# Side-chain swaps in a minibinder against an SbtR-like protein

Target sequence: MEADMTGQLEQLTSDVVALTKERDAGKALGDFFVKLVLHHPEEATFAASGEDSSLRQALAVLLQRAQRGGTMRKDIGVDDLLLLAVGAVAAVGHAGEDESARRRTVTVFRDGLKGRRLSRGR

Starting binder sequence: MEDYKEEFSKAVKELEKLVKKLGDKRAEKMLKLLKRLRDEGDEEAIILFRILMGELEKYIKRKMS

Structure prediction before any mutation:
């Protein structure tokens, strides 16, 4: 368990570092969020535990770049992002094997990261 | 600032020897990204370099153990 988790966290961390080089950081972050929720739920939960981790630090950089690019809401930090990921994992879990419901659910969560008129109305 | 480039170049040189010995495609991709981050050298690239360097060292250690 620990060895398998460690290897997955390392791969995810290196993936996030590479994603900071993408032209569209917001799209990169959104796609990673979907992948994390659908395919790496245990790693999402671990990263959200609040402990300092390389994955958490790399995600903070990617989020900041997405926010500077104007496509991601500016009122959240990496803690909020990971809280949303854990919430999405739980919601997707309730959809069971219904793949369209799982995809639809995580997409709604991902879209919530972008911010809309509510972010302006504060 | 220039201090980090010298430090990072030494680290890359040492890791490159191990990555070539290992012959692993994942390690090679990580090394290539390390070189890009070193060359960029801005504040965020320095942070990312230190993170990725640690991950590559752990990966090599597991593969060579």
């Amino acid at each position: 368990m620990e060895a398998d988790m460690t290897g997955q966290l390392e791969q995810l961390t290196s993936d996030v570092v590479a994603l900071t080089k993408e032209r569209d950081a917001g799209k990169a972050l959104g796609d990673f969020f979907v992948k994390l929720v659908l395919h790496h739920p245990e790693e999402a939960t671990f990263a959200a535990s609040g402990e300092d981790s390389s994955l958490r630090q790399a995600l903070a950089v990617l989020l900041q770049r997405a926010q500077r690019g104007g496509t991601m809401r500016k009122d959240i930090g990496v803690d909020d992002l990971l809280l949303l990921a854990v919430g999405a994992v739980a919601a997707v879990g309730h959809a069971g094997e219904d793949e369209s419901a799982r995809r639809r659910t995580v997409t709604v969560f991902r879209d919530g990261l972008k911010g809309r008129r509510l972010s302006r109305g504060r | 600032m220039e201090d980090y480039k010298e430090e990072f170049s030494k680290a890359v040189k040492e890791l490159e020897k191990l990555v070539k010995k290992l012959g692993d495609k994942r390690a090679e991709k990580m090394l290539k990204l390390l070189k890009r981050l070193r060359d960029e050298g801005d504040e965020e690239a320095i942070i990312l370099f230190r993170i990725l360097m640690g991950e590559l060292e752990k990966y090599i250690k597991r593969k060579m153990s």

The target is the transcriptional regulator SbtR-like C-terminal domain-containing protein from Virgisporangium aliadipatigenens. Its site spans two helical stretches, T6 to K21 and S54 to R68, which the 65-residue binder meets with its helices 2 and 3. All structures and binding changes here are computational predictions, not observations. Each trial alters the parent, the best design so far.

## Trial 1: E to Q at position 55

What does an amide do in helix 3?

Result: Computed binding holds about level, and the parent stays. Binder E55 sits near a like charge, target E10, and hydrogen-bonds to target S54. Glutamine removes both features, which may offset each other.

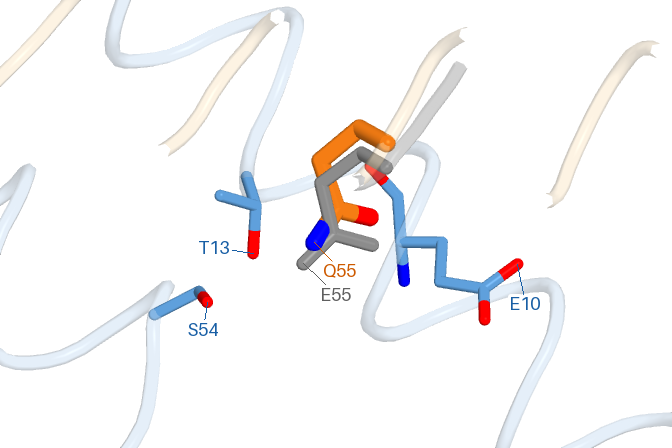
E to Q at position 55, old side chain gray and new orange, with target E10, T13 and S54 blue. Dashes in these pictures mark polar contacts in a single prediction; the text counts only contacts that most of the models share.

## Trial 2: I to N at position 51

How does asparagine fare one turn earlier?

Result: The modelled interaction gets much weaker, so the swap is dropped. Binder I51 rests against target Q57, while the variant has no reliable placement. Nonpolar bulk probably matters here.

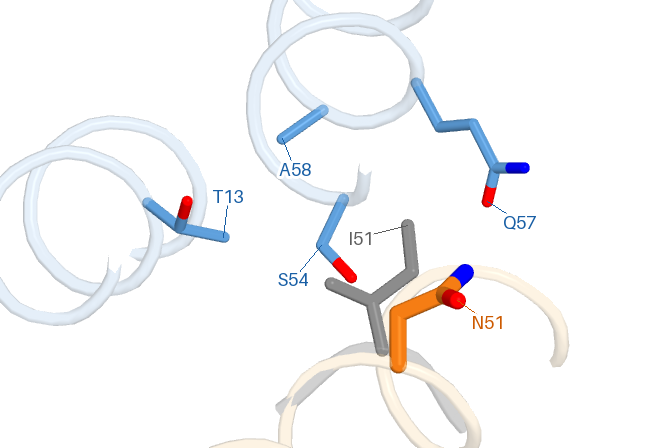
I to N at position 51, overlaid on the parent's pose, with target T13, S54, Q57 and A58.

## Trial 3: L to D at position 37

What follows from adding an acid to helix 2?

Result: Computed binding goes down, and leucine stays. It only grazes target V17 and K21, yet the variant cannot be placed confidently. Aspartate may destabilize the helix.

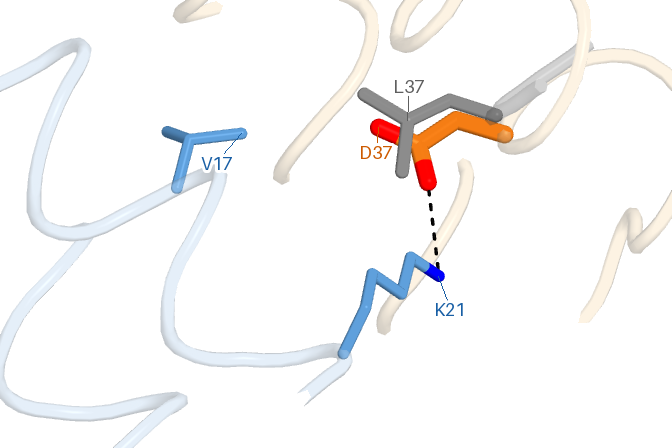
L to D at position 37, with target V17 and K21.

## Trial 4: E to K at position 55

What if this position turns positive?

Result: The modelled interaction is essentially unchanged, and the parent stays. Lysine keeps glutamate's packing against target E10 and T13 but loses the hydrogen bond and forms no salt bridge. Opposite charge alone seems insufficient.

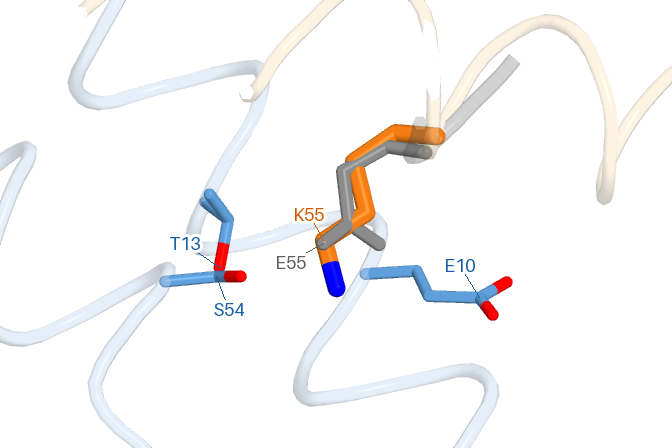
E to K at position 55, with target E10, T13 and S54.

## Trial 5: E to K at position 44

How does the same reversal fare early in helix 3?

Result: Computed binding goes down sharply, so glutamate stays. Binder E44 touches target V61 and forms salt bridges with target R65 and R68. Lysine likely repels those arginines, and no dependable pose emerges.

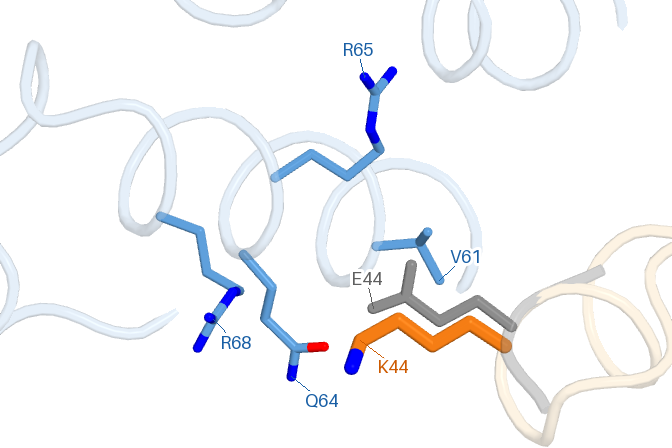
E to K at position 44, with target V61, R65 and R68.

## Trial 6: E to L at position 55

What does a nonpolar side chain do here?

Result: The modelled interaction gets much stronger, making this the parent. Leucine gives up the hydrogen bond but lies against target E10, T13 and now S14. Binder L48 gains contact with target A58, and binder K58 pairs with target E10. Since glutamine and lysine also remove the acid, nonpolar packing probably makes the difference.

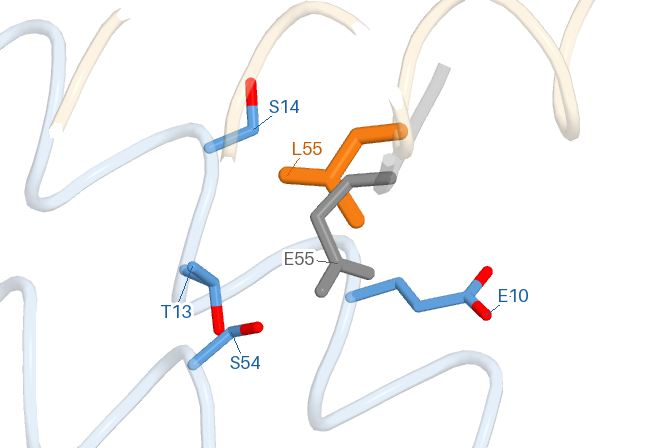
E to L at position 55, with target E10, T13, S14 and S54.

## Trial 7: R to E at position 26

What happens when a charge flips early in helix 2?

Result: Computed binding hardly moves, and the parent stays. Arginine's hydrogen bond to target S14 gives way to glancing contact with target Q11 and S14, suggesting that bond is dispensable.

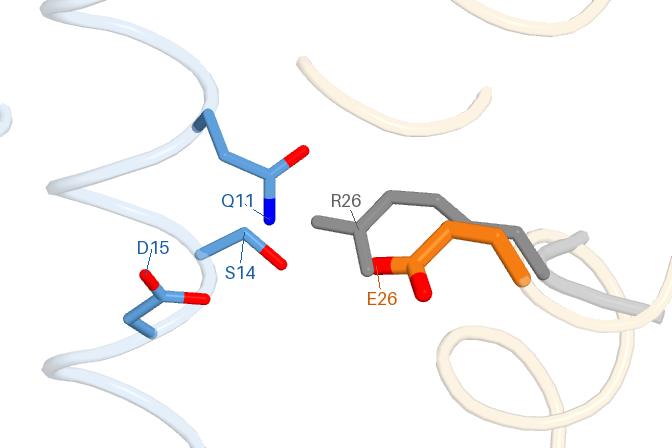
R to E at position 26, with target Q11, S14 and D15.

## Trial 8: R to E at position 36

What about the same flip farther along helix 2?

Result: Computed binding goes up, and the swap is kept. Arginine lies against the positive target K21, whereas glutamate only brushes it. Binder L37 also loses its packing there, so relief of repulsion is the likely benefit.

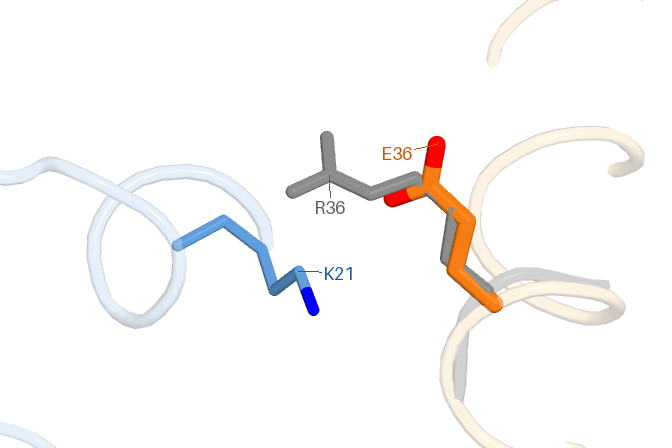
R to E at position 36, with target K21.

## Trial 9: R to E at position 26

How does this swap behave in the current parent?

Result: This time the modelled interaction gets stronger, and E26 carries forward. Arginine rests on target Q11, while glutamate skims target Q11 and S14. These contacts do not explain the gain, or the difference from trial 7.

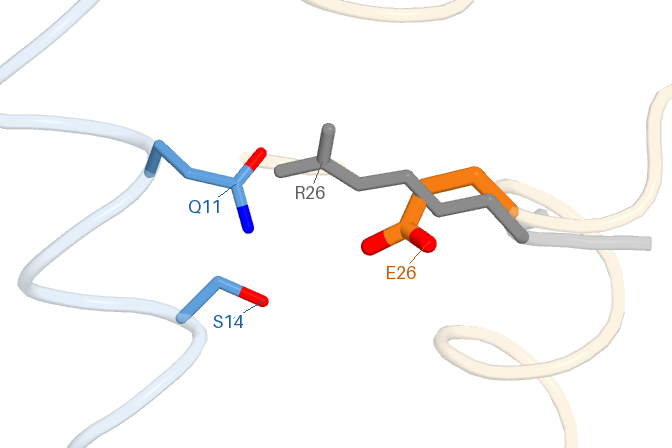
R to E at position 26, with target Q11 and S14.

## Trial 10: D to M at position 42 and Y to R at position 59

What do a loop swap and a helix 3 swap do together?

Result: Computed binding goes up, and both join the parent. In the binder's loop, D42 grazes target R65, while M42 makes no lasting contact. Binder Y59 has no steady partner, but R59 forms a salt bridge with target E10. Binder E26 and K29 gain hydrogen bonds to target S14, while binder E40 loses its bridge to target R65. The new bridge may help, but neither swap is tested alone.

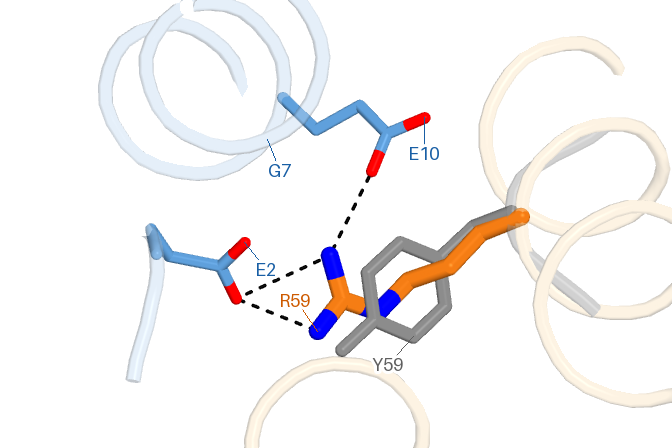
Y to R at position 59, the old binder overlaid on the new pose, with target E2, G7 and E10.

## Trial 11: M to R at position 30

How does arginine compare with methionine in helix 2?

Result: The modelled interaction gets weaker, so methionine stays. Its packing against target E10 and S14 is traded for hydrogen bonds to target Q11 and S14, and binder K29 loses its hold on that serine. Arginine may displace its neighbor.

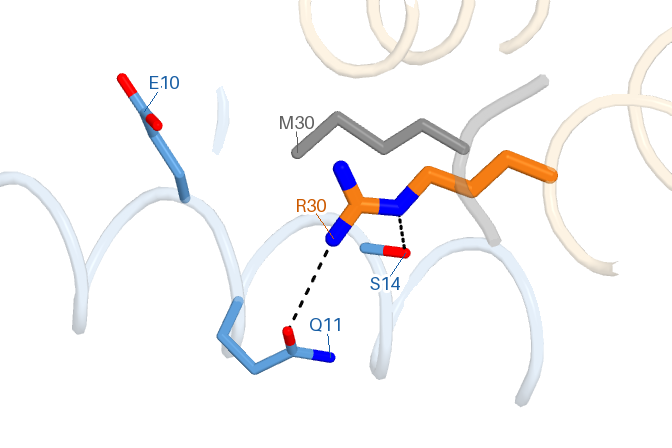
M to R at position 30, with target E10, Q11 and S14.

## Trial 12: L to F at position 55

What does an aromatic ring do here?

Result: Computed binding goes down steeply, and leucine remains. Both side chains meet target E10, T13 and S54, so those contacts leave the drop unexplained. The ring may fit poorly, and binder E26 and K29 lose their hydrogen bonds to target S14.

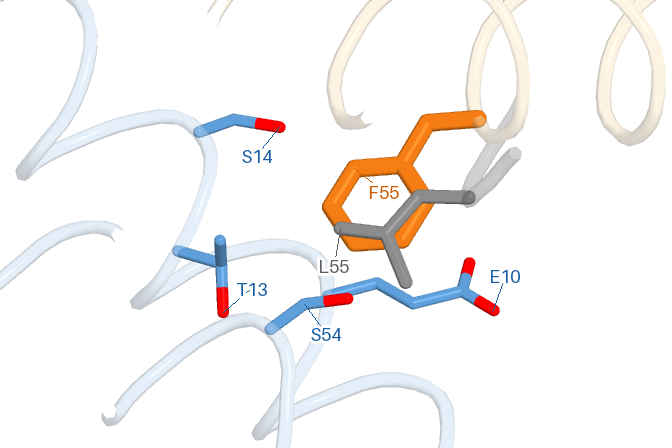
L to F at position 55, with target E10, T13, S14 and S54.

## Trial 13: L to F at position 33

How does that ring fare midway along helix 2?

Result: The modelled interaction gets far weaker, and the swap is dropped. Leucine sits against target S14 and A18, while phenylalanine meets target V17 and K21 in a shifted pose. Its bulk may push the helices out of register.

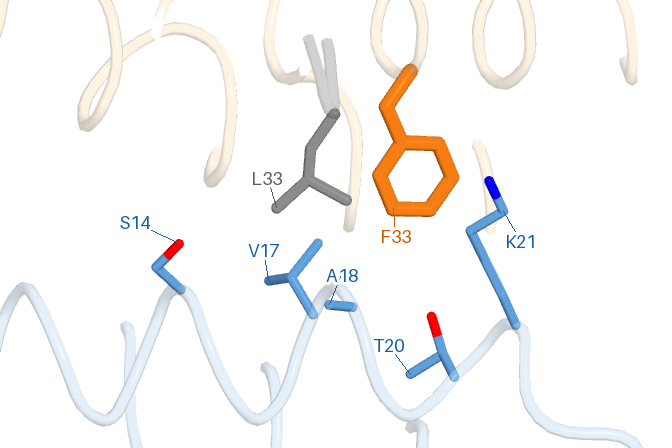
L to F at position 33, with target S14, V17, A18 and K21.

## Trial 14: E to Y at position 36

What if tyrosine replaces this acid?

Result: Computed binding goes down, leaving the parent in place. Tyrosine still touches target K21 but cannot form the salt bridge that glutamate makes in this parent, a likely cause of the loss.

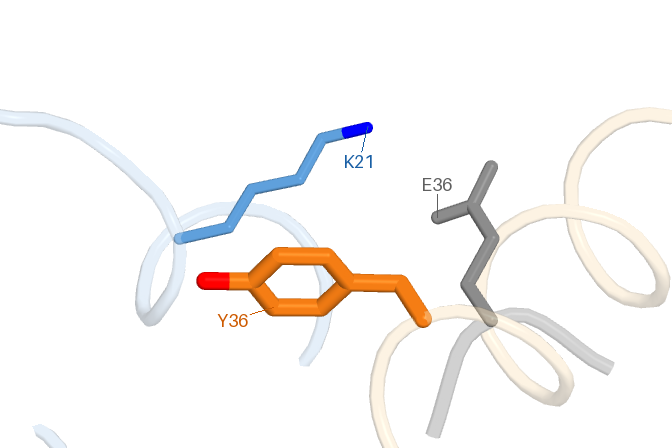
E to Y at position 36, with target K21.

## Trial 15: L to E at position 33

What does a charge do at this position?

Result: The modelled interaction gets much weaker, so leucine stays. Its packing against target S14 and A18 dwindles to faint contact with target A18 and K21. Glutamate probably suits this partly nonpolar patch poorly.

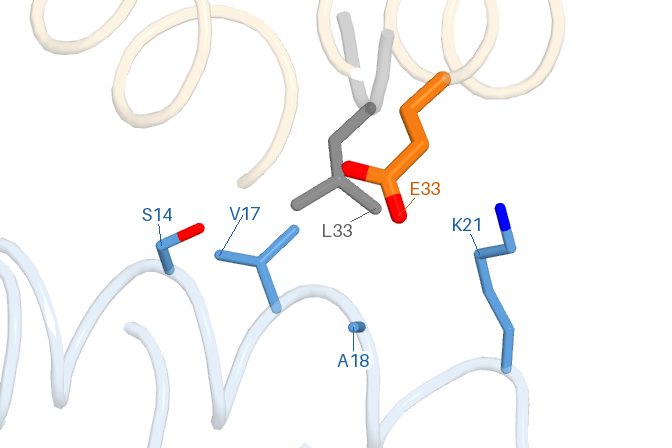
L to E at position 33, with target S14, V17, A18 and K21.

## Trial 16: E to R at position 36

What happens when the starting residue returns?

Result: Computed binding goes down by a wide margin, and glutamate stays. The salt bridge with target K21 gives way to two neighboring positive charges. Together with trials 8 and 14, this suggests that charge governs the position.

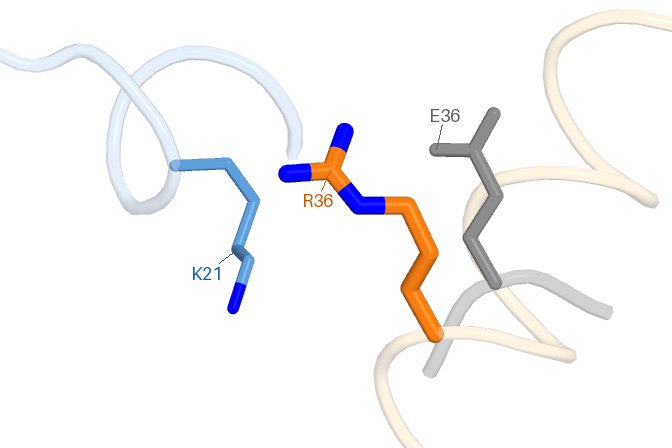
E to R at position 36, with target K21.

## The final design

The best design comes from trial 10, and its computed binding is far above the start's. It carries E to L at position 55, R to E at positions 26 and 36, D to M at position 42 and Y to R at position 59.

Final binder sequence: MEDYKEEFSKAVKELEKLVKKLGDKEAEKMLKLLKELRDEGMEEAIILFRILMGLLEKRIKRKMS

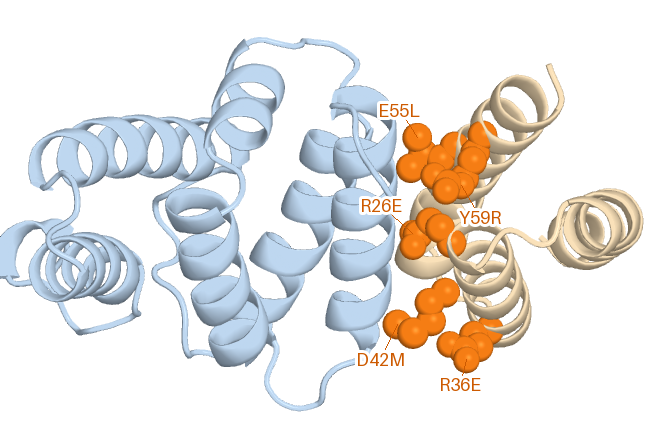
The final complex, target pale blue and binder pale orange, with side chains that differ from the start as orange spheres.

## What this target wants from a binder

The predictions favor a center of medium-sized nonpolar side chains: binder M30, L33, I51 and L55, alongside the untested L48 and L52. They disfavor phenylalanine at 33 or 55, glutamate at 33, asparagine at 51, arginine at 30 and aspartate at nearby 37.

Around that center, they favor complementary charges. Binder E44 faces target R65 and R68, and binder E36 and E40 face target K21. A positive residue at 36 or 44 makes the modelled interaction much weaker and is best avoided. Binder R59 and R62 pair with target E10, though neither one's contribution is isolated. Glutamate at binder position 26 helps in only one of two parents, so its predicted value appears to depend on the rest of the design.